Target, a Roseobacteraceae response regulator receiver domain-containing protein: MNNAFDGATVLILEDEAIISFDLELTAQDLGAARTVCAFSLREARDAVDAGRFDIAILDVNLPDGSSEALASRLEATGTLVIFHTGHGDPDTLGAHCPSAGFVAKPSSPQQIAAEAARLRAAAT

Starting nanobody, numbered sequentially: QVQLQESGGGLVQAGGSLRLSCAASGRTSSLKLMGWFRQAPGKEREFVTAILLRSGSTNYADSVKGRFTISRDNAKNTAYLQMNSLKPEDTAVYYCAGRTRSGYGYVLDFQYWGQGTQVTVSS

All structures and binding effects described here are predicted by computation, not measured.

## Design 1

S55T+S102G changes two binder serines: Ser55 in CDR2 hydrogen-bonds to target Glu24, and Ser102 in CDR3 to target Asp29. How does it fare against the starting nanobody, the current lead?

Prediction: It fares worse, with no reliable pose, and is dropped. Glycine's lack of a hydroxyl for Asp29 may contribute.

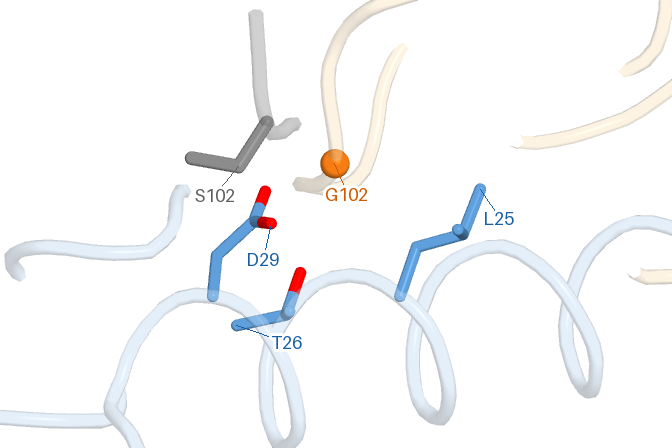
S102G (old side chain gray, new orange) beside target Leu25, Thr26 and Asp29 (blue). Throughout, dashed lines are the polar contacts of just the one model drawn; the description keeps to bonds found in a majority of the models.

## Design 2

In CDR2, Ile51 makes no steady contact, while Ser57 hydrogen-bonds to target Glu24. True or false: I51F+S57T strengthens binding?

Prediction: False; binding weakens. Threonine keeps a hydroxyl, and without a dependable pose the loss is unexplained.

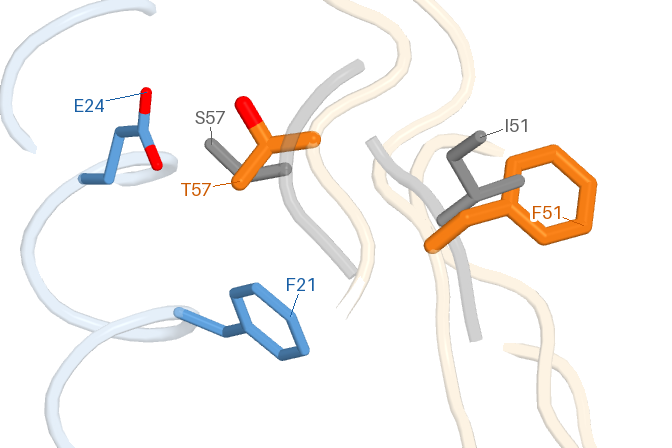
I51F+S57T with target Phe21 and Glu24.

## Design 3

Binder Leu52 rests against target Phe21 and Glu24; in CDR3, Arg99 meets target Leu25 and Val107 grazes target Ile18. Does L52R+R99K+V107I outperform the current lead?

Prediction: No, it underperforms, and its placement is uncertain. A charge at position 52 may suit the aromatic Phe21 less than leucine does.

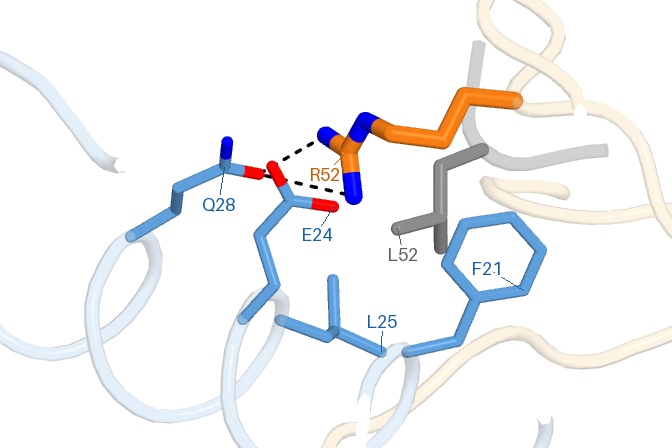
L52R with target Phe21, Glu24 and Leu25.

## Design 4

S55R+G103Y replaces binder Ser55, which bonds to target Glu24, and binder Gly103, which brushes target Asp22, Thr26 and Pro109. How does it compare?

Prediction: It fares worse. No clear pose emerges, but either larger side chain could crowd the interface.

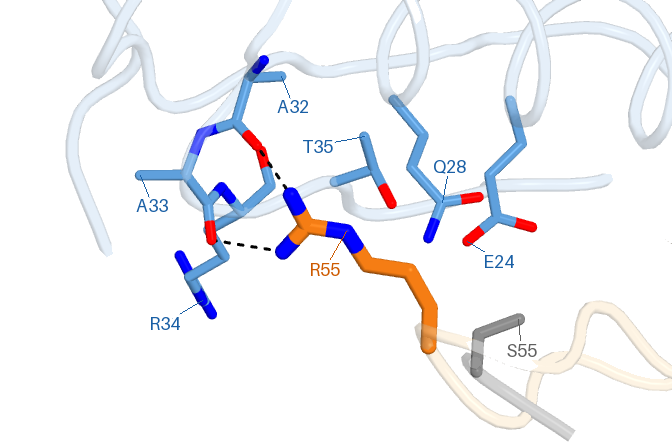
S55R with target Glu24, Gln28 and Thr35.

## Design 5

Binder Leu52 touches target Phe21 and Glu24, binder Ser57 bonds to that glutamate, and binder Gly105 skims target Asp22 and Ser107. True or false: L52R+S57G+G105T improves binding?

Prediction: False; binding gets weaker, with no settled pose. Losing both nonpolar packing and a hydroxyl may loosen CDR2.

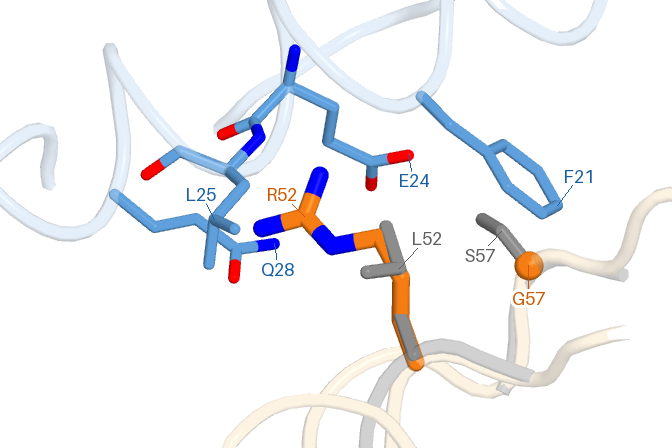
L52R+S57G, overlaid on the earlier pose, with target Phe21 and Glu24.

## Design 6

Binder Ala50, Arg54 and Tyr106 lie against target Phe21, Gln28 and Pro106, respectively. Does A50P+R54L+Y106H beat the current lead?

Prediction: No, it underperforms and cannot be placed reliably. Proline might strain the backbone, or histidine might pack less well than tyrosine.

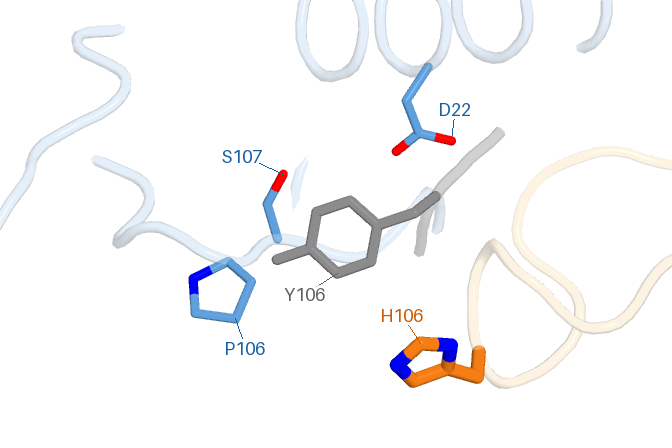
Y106H, overlaid on the earlier pose, with target Asp22 and Pro106.

## Design 7

R54K+Y106S+D109S alters the binder's contacts with target Gln28 and Pro106, plus binder Asp109, which has no steady partner. How does it fare?

Prediction: Worse, with the pose unresolved. Serine probably cannot replace the broad surface of the tyrosine ring.

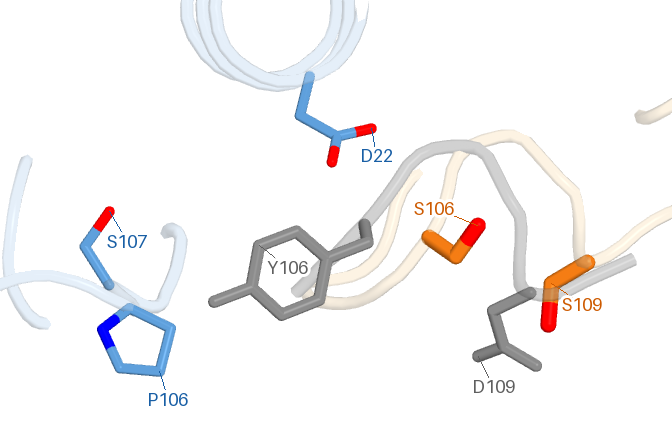
Y106S+D109S with target Asp22, Pro106 and Ser107.

## Design 8

Binder Asn59 meets target Ala17 and Phe21; in CDR3, Ser102 bonds to target Asp29 and Gly105 makes only glancing contact. True or false: N59F+S102T+G105F tightens binding?

Prediction: False; binding weakens. The geometry is uncertain, though two new rings may be too bulky.

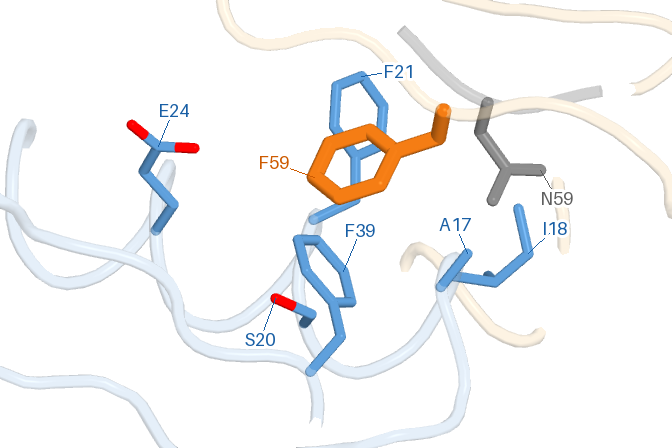
N59F with target Ala17, Phe21 and Phe39.

## Design 9

R54E+S55K+G105Q changes binder residues that touch target Gln28, bond to Glu24 and graze Asp22, respectively. Does it outperform the current lead?

Prediction: No, it falls behind, without a convincing pose. The new glutamate may be repelled by this acidic target helix.

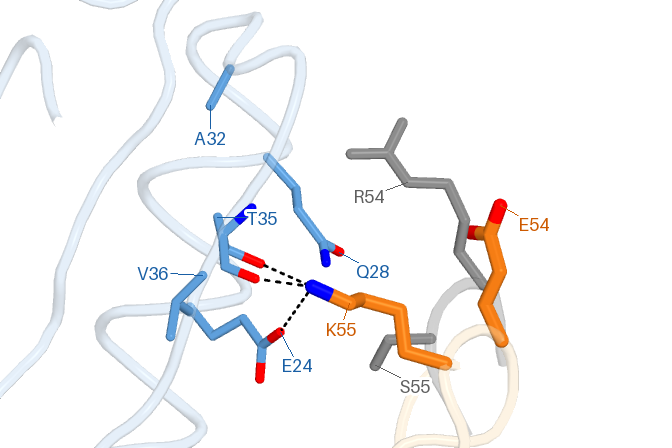
R54E+S55K with target Glu24 and Gln28.

## Design 10

Binder Ala50 and Asn59 both touch target Phe21, and binder Ser55 bonds to target Glu24. How does A50F+S55E+N59W compare?

Prediction: It fares worse and finds no stable placement. Large rings could crowd Phe21, while glutamate would face a like charge.

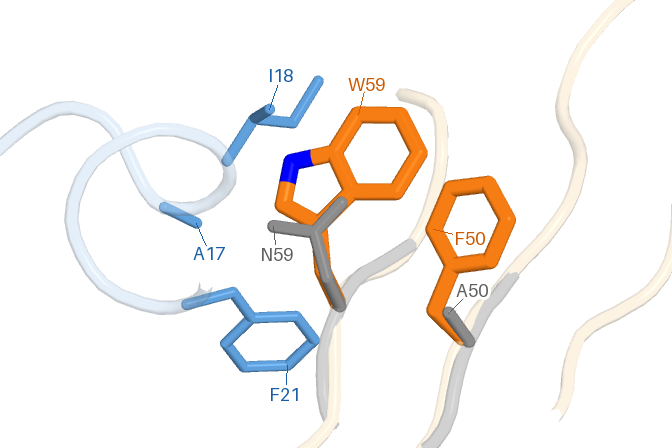
A50F+N59W, overlaid on the earlier pose, with target Ala17, Ile18 and Phe21.

## Design 11

L52F+R54I+L108H replaces binder residues that rest on target Phe21, touch Gln28 and brush Ile18, respectively. True or false: it strengthens binding?

Prediction: False; binding declines, and no pose is trustworthy. Either leucine may fit these nonpolar surfaces better than a rigid ring.

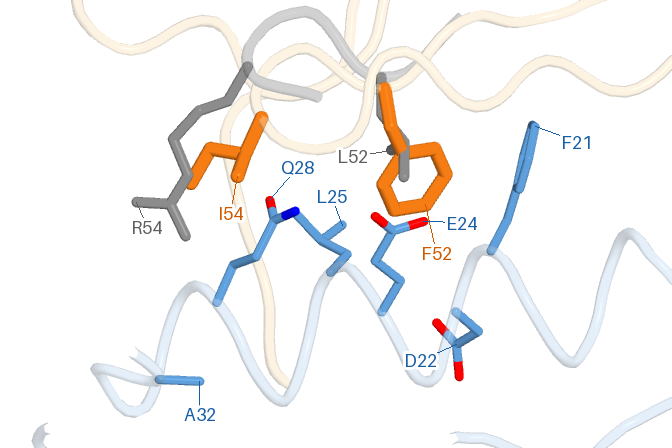
L52F+R54I, overlaid on the earlier pose, with target Phe21, Leu25 and Gln28.

## Design 12

Binder Leu52, Ser55 and Tyr106 engage target Phe21, Glu24 and Pro106, respectively. Does L52W+S55N+Y106W surpass the current lead?

Prediction: No, it underperforms. Its contacts are unclear, but tryptophan may be oversized at either site.

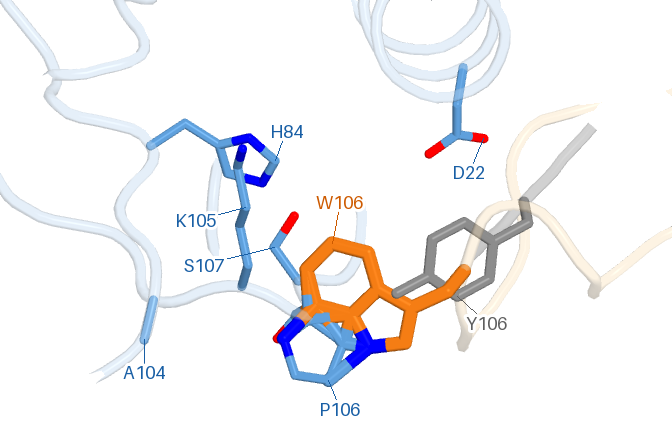
Y106W with target Asp22, His84 and Pro106.

## Design 13

In CDR1, Lys32 forms a salt bridge with target Asp29. Binder Arg54 touches target Gln28, and binder Arg101 grazes target Leu25 and Asp29. How does K32Y+R54K+R101S fare?

Prediction: Worse, with no reliable pose. Removing two positive charges near Asp29 plausibly costs attraction.

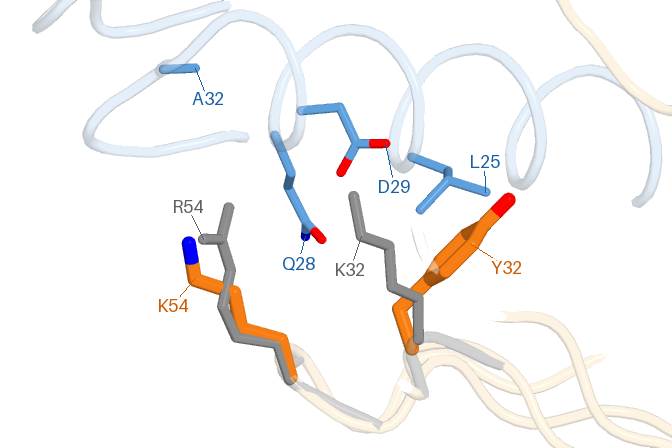
K32Y+R54K, overlaid on the earlier pose, with target Leu25, Gln28 and Asp29.

## Design 14

S57V+Y106I+V107W changes binder residues that bond to target Glu24, lean on Pro106 and skim Ile18, respectively. True or false: it improves on the current lead, still the starting nanobody?

Prediction: False; binding weakens and placement is doubtful. Valine's inability to hydrogen-bond through its side chain may contribute.

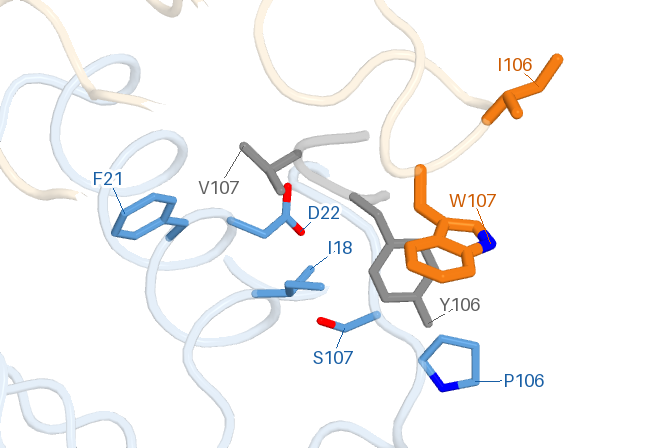
Y106I+V107W, overlaid on the earlier pose, with target Ile18, Phe21 and Pro106.

## Design 15

Binder Ser55 bonds to target Glu24, and binder Arg99 lies against target Leu25. Does S55T+R99Y outperform the current lead?

Prediction: Yes, by a wide margin, and it becomes the current lead. The pose shifts, with Tyr99 against target Ile18 and Thr55 only brushing target Glu24 and Gln28. Binder Arg54 leaves Gln28 and takes over the salt bridge to target Asp29 from binder Lys32. Binder Arg101 pairs with target Asp22, and binder Asn59 reaches target Phe39. Tyrosine may favor this seating by covering a nonpolar patch, although neither swap is tested alone.

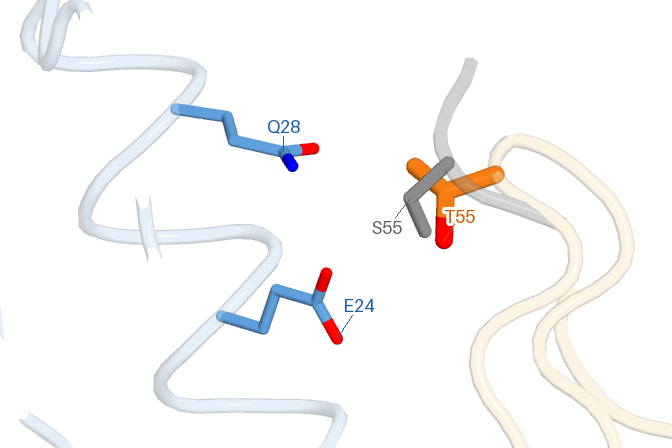
S55T with target Glu24 and Gln28.

## Design 16

Binder Leu33 and Ser57 now touch target Phe21, the serine still bonding to target Glu24. Binder Gly105 skims target Asp22 and Ser107 through Pro109. How does L33V+S57T+G105S compare?

Prediction: It fares better and is carried forward. Val33 meets target Ile18 and Phe21, while Ser105 grazes target Pro106. Thr57 keeps serine's contacts and adds target Cys37 and Phe39, plausibly through its extra methyl group. Binder Tyr99 gains a hydrogen bond to target Asp22, though binder Asn59 and Tyr106 lose some packing. No single swap can be credited.

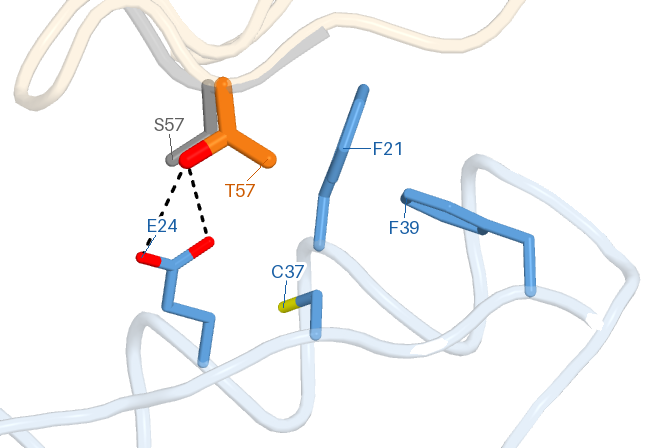
S57T with target Phe21, Glu24, Cys37 and Phe39.

## Design 17

Binder Ile51 brushes target Phe21, and binder Phe110 rests on target Ile18. Binder Arg54 touches target Leu25, hydrogen-bonds to Gln28 and pairs with Asp29. True or false: I51F+R54L+F110I strengthens binding?

Prediction: True, binding improves, making this the current lead. Leu54 gives up the polar bonds and lies against target Leu25 and Gln28. Phe51 stays peripheral, and Ile110 has no steady contact. Binder Ala50, Thr55 and Arg101 gain contacts with target Phe21, Gln28 and the Asp22 backbone, respectively, while binder Val33, Tyr99 and Leu108 lose some. Closer CDR2 packing may outweigh the losses. I51F and R54L both appear in earlier weaker designs, so context probably matters.

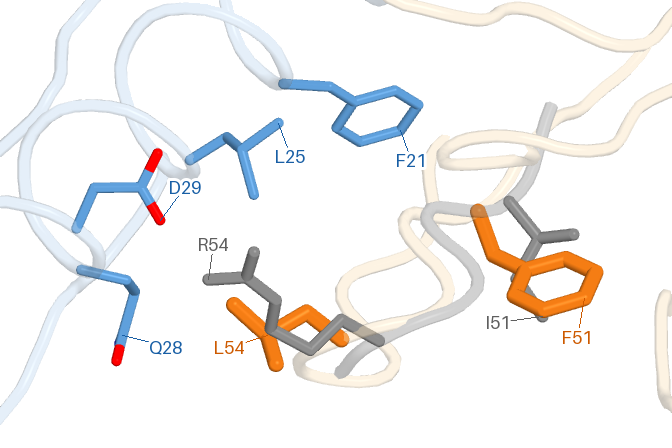
I51F+R54L with target Phe21, Leu25, Gln28 and Asp29.

## Design 18

Binder Phe51 grazes target Phe21, binder Leu52 covers target Phe21 and Glu24, and binder Tyr106 now rests on target Pro109. Does F51Y+L52A+Y106F outperform the current lead?

Prediction: No, it falls far behind, has no dependable pose and is dropped. Alanine may leave a gap over Phe21, though the hydroxyl added at 51 or removed at 106 could also matter.

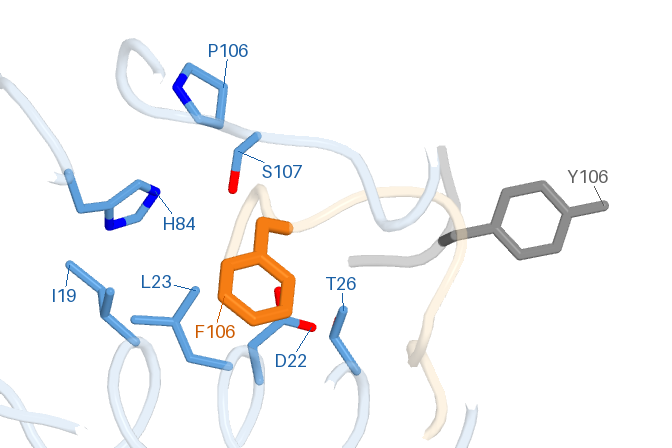
Y106F, overlaid on the earlier pose, with target Asp22, His84 and Pro106.

## What does this target want?

Design 17, carrying L33V+I51F+R54L+S55T+S57T+R99Y+G105S+F110I, is the best overall, with a confidently modelled interface and far better predicted binding than the start.

Its sequence: QVQLQESGGGLVQAGGSLRLSCAASGRTSSLKVMGWFRQAPGKEREFVTAFLLLTGTTNYADSVKGRFTISRDNAKNTAYLQMNSLKPEDTAVYYCAGYTRSGYSYVLDIQYWGQGTQVTVSS

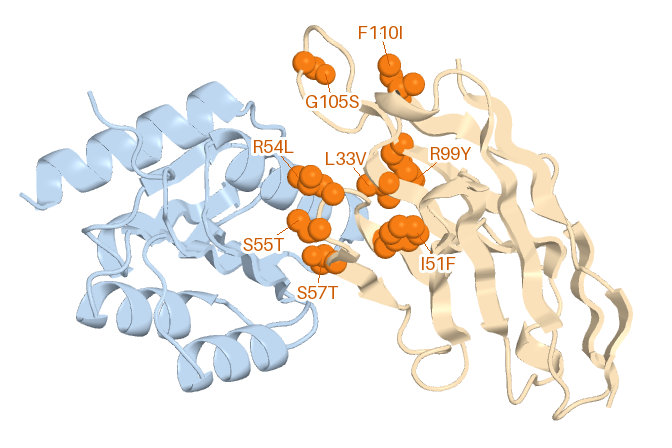
The final complex, with the target pale blue, the binder pale orange and changed side chains as orange spheres.

The predictions favor nonpolar cover for the target's helical face: binder Val33, Ala50, Leu52 and Leu108 around target Phe21, binder Tyr99 and Leu108 on target Ile18, and binder Leu54 on target Leu25. Binder Tyr106 adds a ring against target Pro109.

They also favor polar partners for the surrounding acids. The small hydroxyl-bearing Thr55 and Thr57 of the binder hydrogen-bond to target Glu24, with Thr57 also reaching target Cys37 and Phe39. Binder Arg101 forms salt bridges with target Asp22 and Asp29, and framework Lys65 with target Glu43.

The predictions disfavor replacing binder Leu52 or Tyr106, putting long charged residues at 55, removing the hydroxyl at 57, and adding large rings at 50 or 59. Each warning comes from combined swaps, so it remains an inference.